Side-chain replacements in a minibinder against HypA

The target was the hydrogenase maturation factor HypA from an Acidobacteriota bacterium.

Target sequence: MEPWIQEFKLHELSIVSSVLDQLDELKKQHEGAVFSKVGLRVGELAGVDVDCLRFGFEAVVKDTHWERLALEIEQVPRRQRCPACSEEFRAENWATTCPKCGETETVVVAGQELEIAYVEVEE

Starting binder: RRRRIEMGEETQAVLKLSIAIHPGNVSEEDIENFVKEFAEKAKSVVALNAFRSILKKAPPEMAKKFEKVFEEIAKRIQ

This is the structural model for those sequences.
Amino acid sequence: MEPWIQEFKLHELSIVSSVLDQLDELKKQHEGAVFSKVGLRVGELAGVDVDCLRFGFEAVVKDTHWERLALEIEQVPRRQRCPACSEEFRAENWATTCPKCGETETVVVAGQELEIAYVEVEE
Amino acid sequence: RRRRIEMGEETQAVLKLSIAIHPGNVSEEDIENFVKEFAEKAKSVVALNAFRSILKKAPPEMAKKFEKVFEEIAKRIQ
């Protein structure tokens, strides 16, 4: 009876599954390599709960050939750019106002990432 | 000895699509942009097979909409 929690948990699980599918395909190209770690970049604005992502990852890899695969997550802060003066700044809280010139309509330039940055292999 | 393999543009494009087909994750405009990006970056049978698997999991109207893209990529790759 918790449909919003169920749907939210499915979001992070679908991300984990997609990442592991990509690693399965990559492993076909690197036979003999032992994949020890996967690094993800996750933006503050990516709509992803990092704790849920870690929990889902651990649950999905358990009792599979990925069980010993480590997960590293780099959280990327939200950054904005002022179109009026080109100042780039880290947006804090809900404030999107340019700290240099006061422009209130600034654009997101970082923090929306959801990427596999790297895979660490051992030979 | 340990080394790192950085993911290429093809892998990132596949990842974006596999996440996007889940309801509510991205707008329809974003999905179309991701498919266009994938079509430009796809170079391997591995990526083509991943795209086919993604379309089979997607809502049927979405899969139908992008079937020509799949066939165009398949011809280009072999």
């Amino acid at each position: 009876m918790e449909p919003w929690i169920q749907e939210f948990k499915l979001h992070e699980l679908s991300i984990v599954s997609s990442v592991l599918d990509q690693l399965d395909e990559l492993k076909k190209q690197h036979e003999g390599a032992v994949f020890s770690k996967v690094g993800l970049r996750v933006g503050e604005l990516a709509g992803v709960d990092v704790d849920c992502l870690r929990f889902g990852f651990e649950a999905v890899v358990k009792d599979t050939h990925w069980e010993r695969l480590a997960l590293e997550i780099e959280q990327v802060p939200r950054r904005q750019r002022c179109p009026a003066c080109s100042e780039e700044f880290r947006a804090e809280n809900w404030a999107t106002t340019c700290p240099k010139c006061g422009e209130t309509e600034t654009v997101v330039v970082a923090g929306q990432e959801l990427e596999i940055a790297y895979v660490e292999v051992e030979e | 000895r340990r080394r790192r393999i950085e993911m290429g543009e093809e892998t990132q494009a596949v990842l974006k699509l596999s996440i996007a087909i889940h309801p509510g994750n991205v707008s329809e405009e974003d999905i179309e942009n991701f498919v266009k990006e994938f079509a430009e970056k796809a170079k391997s049978v591995v990526a083509l097979n991943a795209f086919r698997s993604i379309l089979k999991k997607a809502p049927p109207e979405m899969a139908k909409k992008f079937e020509k893209v799949f066939e165009e990529i398949a011809k280009r790759i072999q």

All structures here were modeled, so every effect on binding is a prediction rather than a measurement.

Trial 1 changed L to K at position 15, in the binder's first helix, where leucine lay against target S18, V19, E115 and I116. The variant ranked lower than the start and could not be placed reliably on the target. This largely nonpolar site probably accommodated a charge poorly.

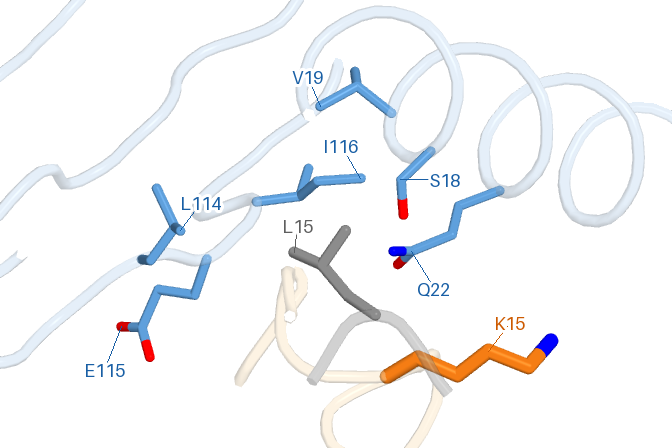
L to K at position 15 near target V19 and I116, with the old side chain gray, the new one orange and target residues blue. Here and below, any dashes link polar atoms that lie close in one sampled model; some don't hold up in repeat predictions, and the text doesn't count them.

Trial 2 changed R to A at position 4, on the binder's strand. The arginine touched target Y118 and formed a salt bridge with E120, though it also sat near the positive K37. Computed binding went down, and the bound arrangement became uncertain. The favorable contacts apparently outweighed any repulsion.

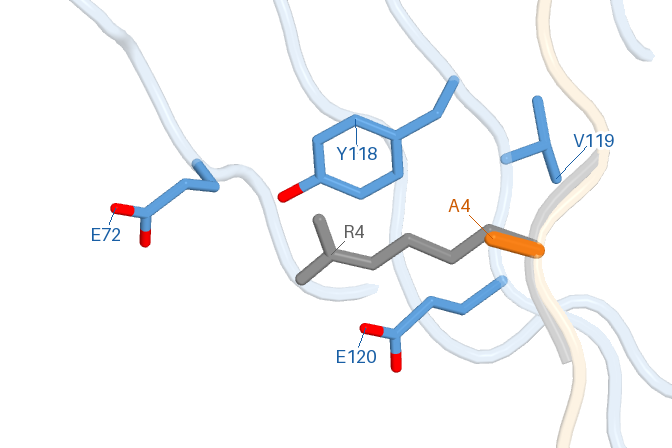
R to A at position 4, with target Y118 and E120.

Trial 3 combined I to L at position 5 with I to T at position 19. Binder I5 touched target H30 and V121 and paired with the V119 backbone, while binder I19 touched target I15 and L114. The pair was inferior by the score. Without a dependable model of the complex, neither replacement could be singled out.

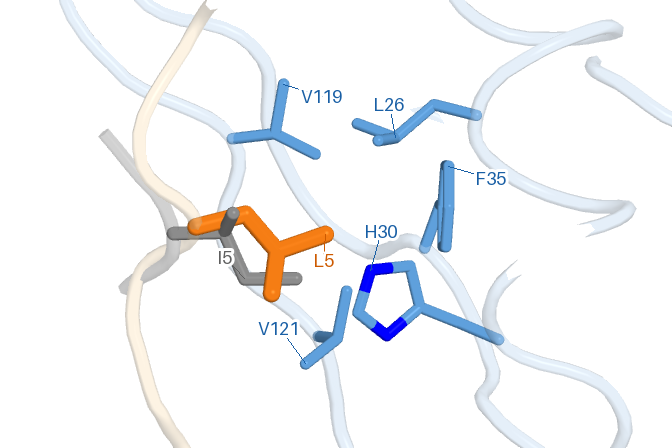
I to L at position 5, with target H30, V119 and V121.

Trial 4 changed R to L at position 3 and K to Y at position 57. Binder R3 met target V121 through packing and backbone pairing, and binder K57, in the third helix, formed a salt bridge with target D21. This was a poorer predicted binder, with no trustworthy placement. Removing positive charges beside an acidic surface may have been the cost.

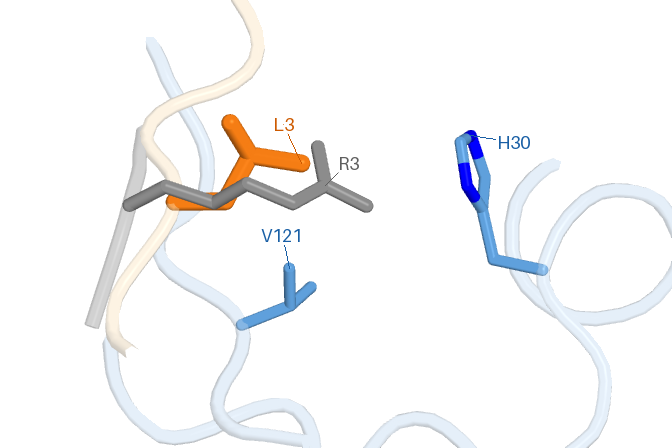
R to L at position 3, with target H30 and V121.

Trial 5 changed R to V at position 4, which faced target Y118 and E120, and L to Y at position 15, which faced the target patch around V19 and I116. It ranked lower, and its contacts could not be established. Valine cannot form a salt bridge and tyrosine may have been too bulky, so either could have contributed.

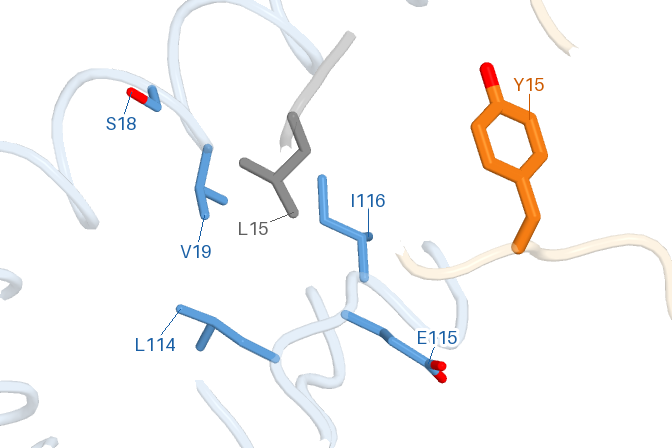
L to Y at position 15, overlaid on the earlier design's pose, with target V19 and I116.

Trial 6 changed T to S at position 11, in the first helix, where threonine only grazed target Q22. Computed binding went up, and this variant replaced the start as the working design. Serine sat against target I116 and hydrogen bonded to its backbone, while binder Q12 lost its own bond there. A small, unbranched side chain probably brought the hydroxyl to that backbone more easily.

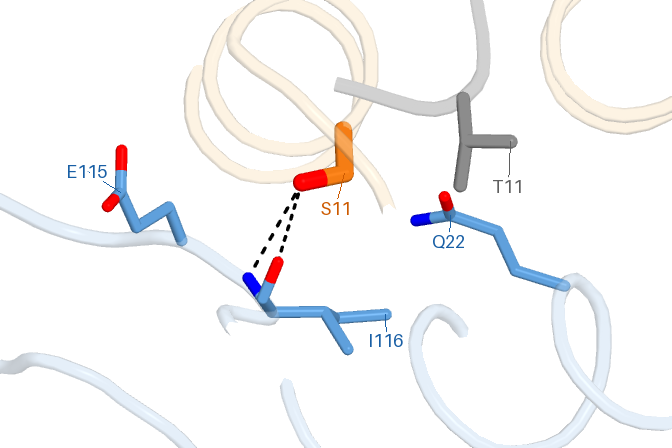
T to S at position 11, with target Q22 and I116.

Trial 7 changed I to T at position 19 and P to E at position 23, both in the first helix. The isoleucine touched target H11, I15 and L114, and the proline had no lasting contact. The pair ranked higher, and both replacements were kept. Binder T19 lay against target S14 and I15 and hydrogen bonded to target S18, while binder E23 hydrogen bonded to target H11. Polar groups seemed to suit this part of the target helix, though their separate contributions were unknown. The result also cast suspicion on the position 5 leucine in trial 3, albeit in a different background.

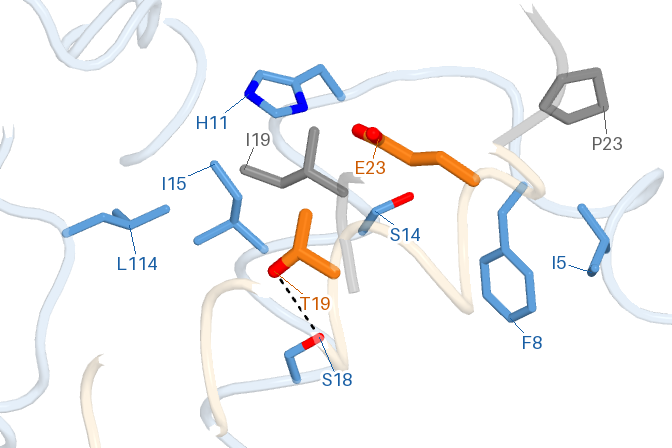
I to T at position 19 and P to E at position 23, with target H11, S14, I15 and S18.

Trial 8 changed S to L at position 11. In the working design's model, the serine only brushed target Q22 and I116. The replacement was predicted to diminish binding. Leucine made just a glancing contact with target Q22, so it likely added bulk without useful packing while removing the hydroxyl that could reach the target backbone.

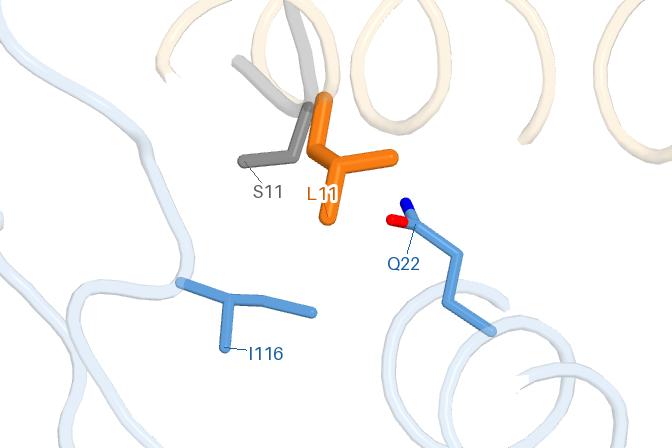
S to L at position 11, with target Q22 and I116.

Trial 9 changed K to P at position 16 and S to V at position 53. The lysine hydrogen bonded to the target Q112 backbone and touched L114, and the serine, in the third helix, touched target D21 and Q22. Computed binding went down sharply. The binder shifted, bringing the proline against target H11 and the valine against target L13. Proline may have distorted the first helix, but it was not tested alone.

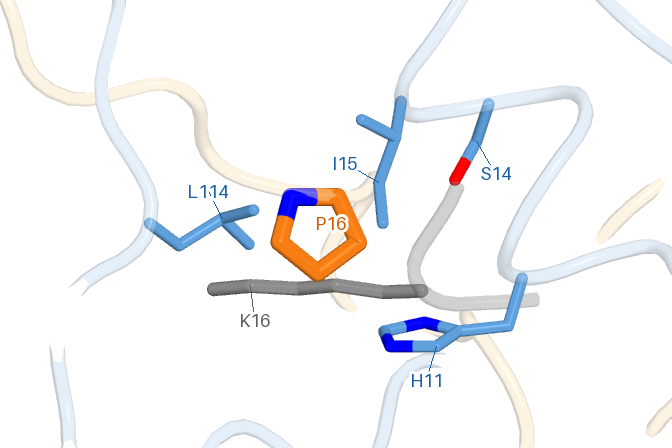
K to P at position 16, with the old binder overlaid on the new pose near target H11 and L114.

Trial 10 changed H to N at position 22 and K to F at position 56. The histidine, in the first helix, lay along target S14, S17 and S18 and hydrogen bonded to D21. The lysine, in the third, paired with target E25 near the positive K28. The variant ranked about level and was not kept. Asparagine hydrogen bonded to target S18, and phenylalanine found no stable partner. A new salt bridge from binder R52 to target E25 may have helped offset the losses.

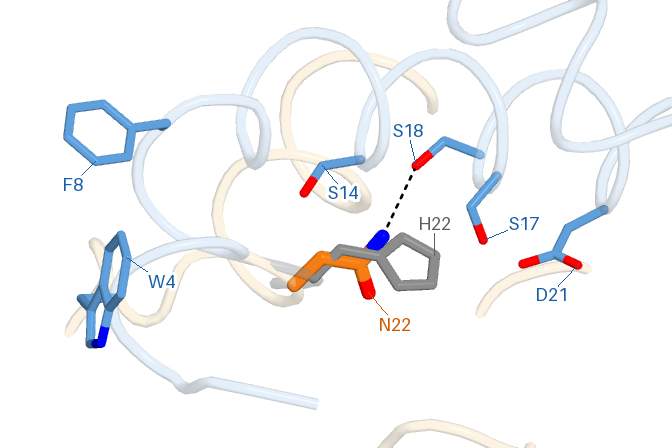
H to N at position 22, with target S14, S17, S18 and D21.

Trial 11 changed R to Q at position 1 and V to D at position 46. The arginine held target E123 by backbone pairing and a salt bridge, while the valine, in the third helix, had no persistent contact. The variant was far superior by the score and became the working design. Glutamine kept the backbone pairing, and aspartate rested against target L26 and Q29. Binder G8 also gained a backbone hydrogen bond with target I116, and binder S11 settled against that same residue. Closer seating along the target strand could explain the gain, but neither replacement could be credited alone.

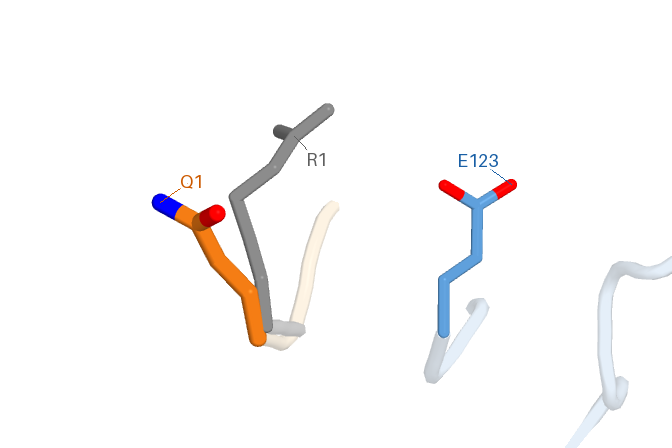
R to Q at position 1, with target E123.

Trial 12 changed H to R at position 22, where histidine still touched target S14, S17 and S18 and hydrogen bonded to D21. Computed binding was essentially unchanged, and histidine stayed. Arginine touched target S17 and formed a salt bridge with D21, apparently an even trade of packing for charge pairing.

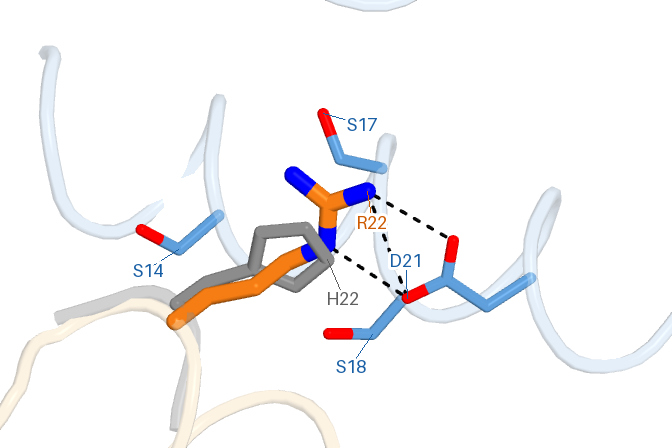
H to R at position 22, with target S17 and D21.

Trial 13 changed R to Y at position 2, which lay against target E122, and I to K at position 54, a third-helix residue that scarcely reached target D21. It ranked far lower. Tyrosine touched target E120 and E122, and lysine formed a salt bridge with D21, but binder R4 lost its bridge to target E120 and binder S11 its packing against target I116. The new contacts seemed to come at the expense of more useful ones.

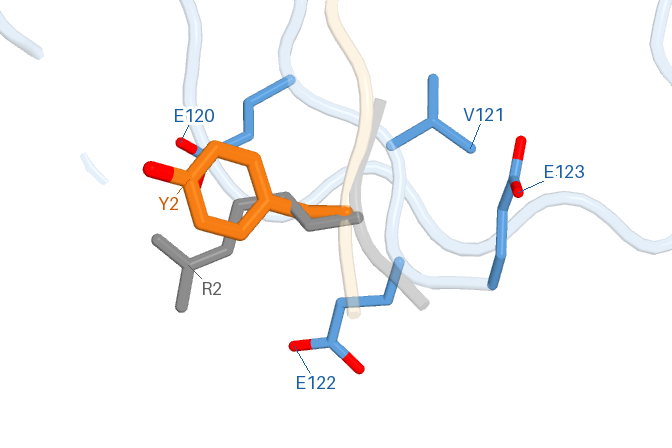
R to Y at position 2, with target E120 and E122.

Trial 14 combined H to R at position 22 with V to E at position 45. The histidine contacted the target's serines and D21, and the valine, in the third helix, had no regular partner. This was a much poorer predicted binder. Arginine again paired with target D21, glutamate only skimmed target Q29, and binder G8 and S11 lost contacts with target I116. Since the arginine alone had been neutral, the glutamate or the combination was implicated, though its own contacts did not show why.

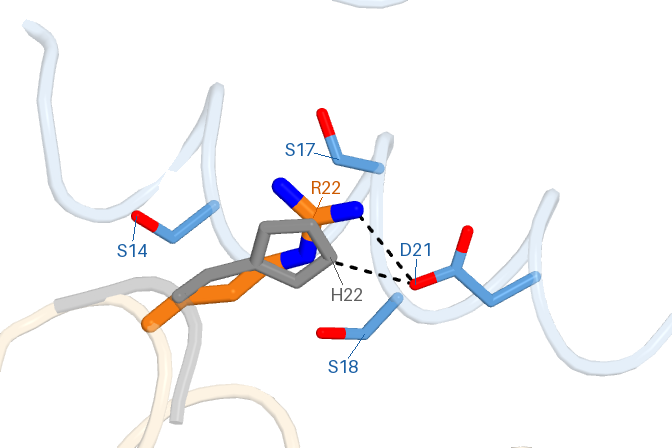
H to R at position 22, with target S14, S17 and D21.

Trial 15 changed R to E at position 4 and S to M at position 11. The arginine touched target Y118 and paired with E120, and the serine hydrogen bonded to the target I116 backbone. Computed binding fell steeply. Glutamate still touched target Y118 but put a negative charge beside E120, and methionine contacted target Q22 instead of I116. Repulsion and the lost hydrogen bond were both plausible causes.

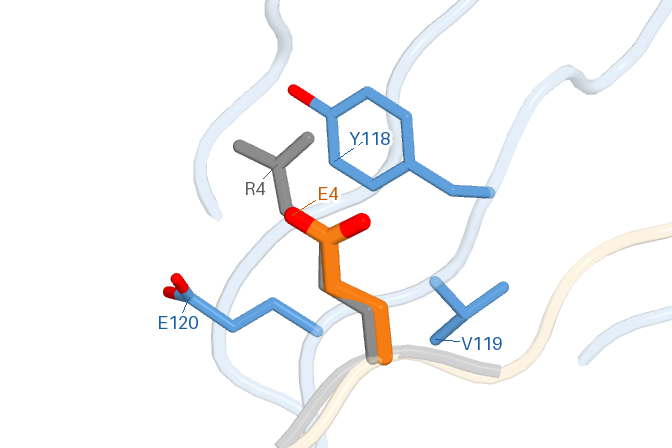
R to E at position 4, with target Y118 and E120.

Trial 16 changed R to E at position 3 and S to A at position 11. The arginine lay against target V121 and formed a salt bridge with E123, while the serine held target I116. The pair was far inferior by the score. Glutamate retained only backbone pairing with target V121, and alanine made a backbone hydrogen bond to target Q22. Charge reversal near the acidic target strand, loss of the hydroxyl, or both were likely responsible.

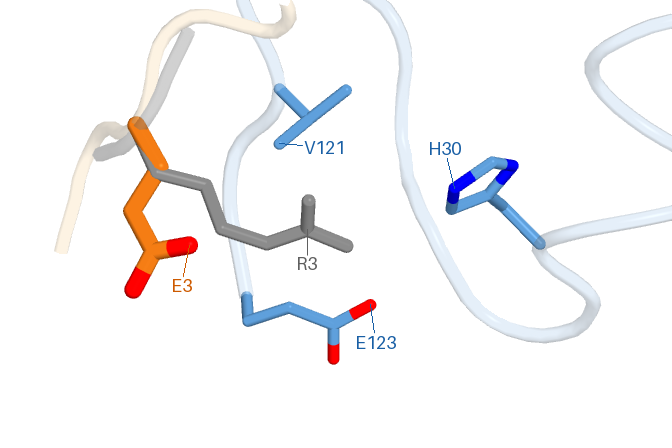
R to E at position 3, with target V121 and E123.

Trial 17 changed E to L at position 6, a strand residue in marginal contact with target A117 and Y118. It ranked about the same and was not carried forward. Leucine hardly reached those residues either, suggesting that this side chain contributed little to the interface.

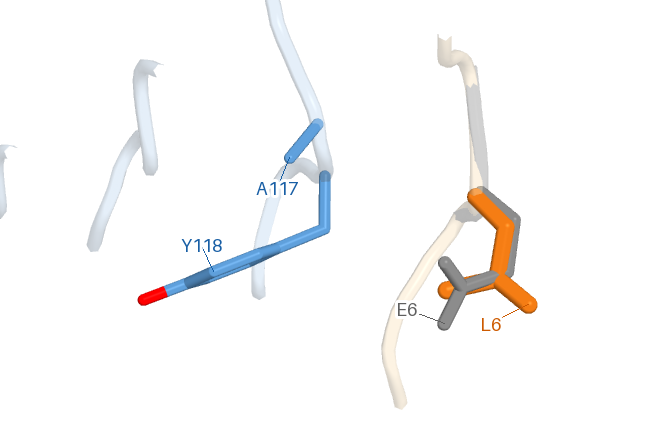
E to L at position 6, with target A117 and Y118.

Trial 18 changed Q to H at position 1, which paired with the target E123 backbone, and K to R at position 57, which formed a salt bridge with target D21. Predicted binding held steady, and the working design stood. Both interactions survived, presumably because one used the main chain and the other needed only a positive charge within reach.

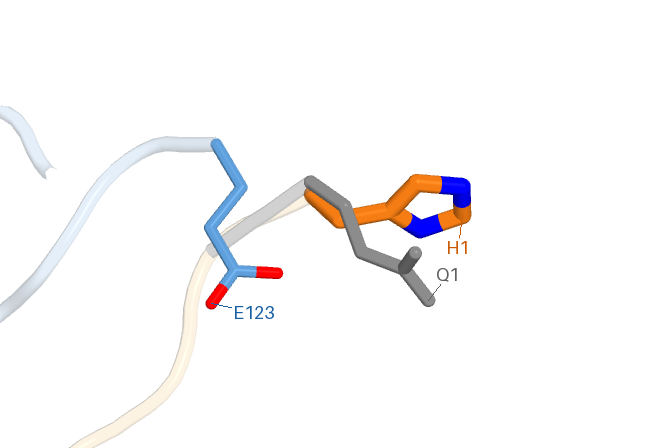
Q to H at position 1, with target E123.

Trial 19 changed S to T at position 18, in the binder's first helix, where serine hydrogen bonded to target S18 and D21. The replacement was predicted to diminish binding greatly. Threonine touched both residues without hydrogen bonding to either, and binder L15 lost contact with target I116. The extra methyl probably kept the hydroxyl from lining up in a tight space.

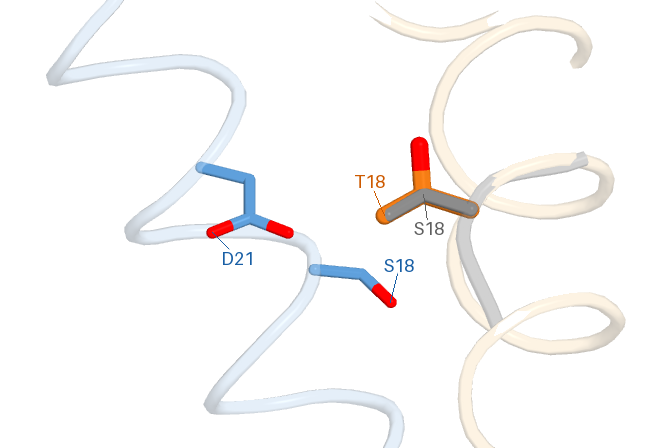
S to T at binder position 18, with target S18 and D21.

The best design overall came from trial 11 and ranked far higher than the start. It carried R to Q at position 1, T to S at position 11, I to T at position 19, P to E at position 23 and V to D at position 46, and its interface was modeled with confidence.

Final binder: QRRRIEMGEESQAVLKLSTAIHEGNVSEEDIENFVKEFAEKAKSVDALNAFRSILKKAPPEMAKKFEKVFEEIAKRIQ

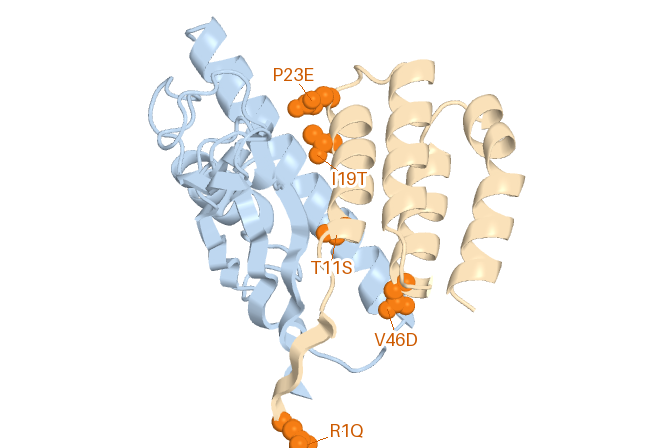
The final complex, with the target pale blue, the binder pale orange and side chains that differ from the start as orange spheres.

The predictions favored a binder whose positions 1, 3, 5, 7 and 8 paired backbone to backbone with the target strand from I116 to E123. Arginines at binder positions 3 and 4 complemented that strand's glutamates, while nonpolar I5, M7 and L15 covered the target surface formed by V19, L26, I116 and V121. Binder positions 11 and 18 did best with serine, whose small size and hydroxyl appeared hard to replace even with threonine. Polar T19 and E23 on the binder suited the target helix around H11 and S18, and either lysine or arginine at position 57 paired with target D21. Binder Q1 and D46 were favored as a pair, and positions 1, 6 and 22 tolerated some variation.

The predictions argued against lysine at binder position 15, losing the arginine at 4, and extra bulk at 11 or 18. Less directly, the combined replacements warned against acidic residues at 3, 4 or 45, proline within the first helix, and new contacts that loosened the binder's hold on target I116.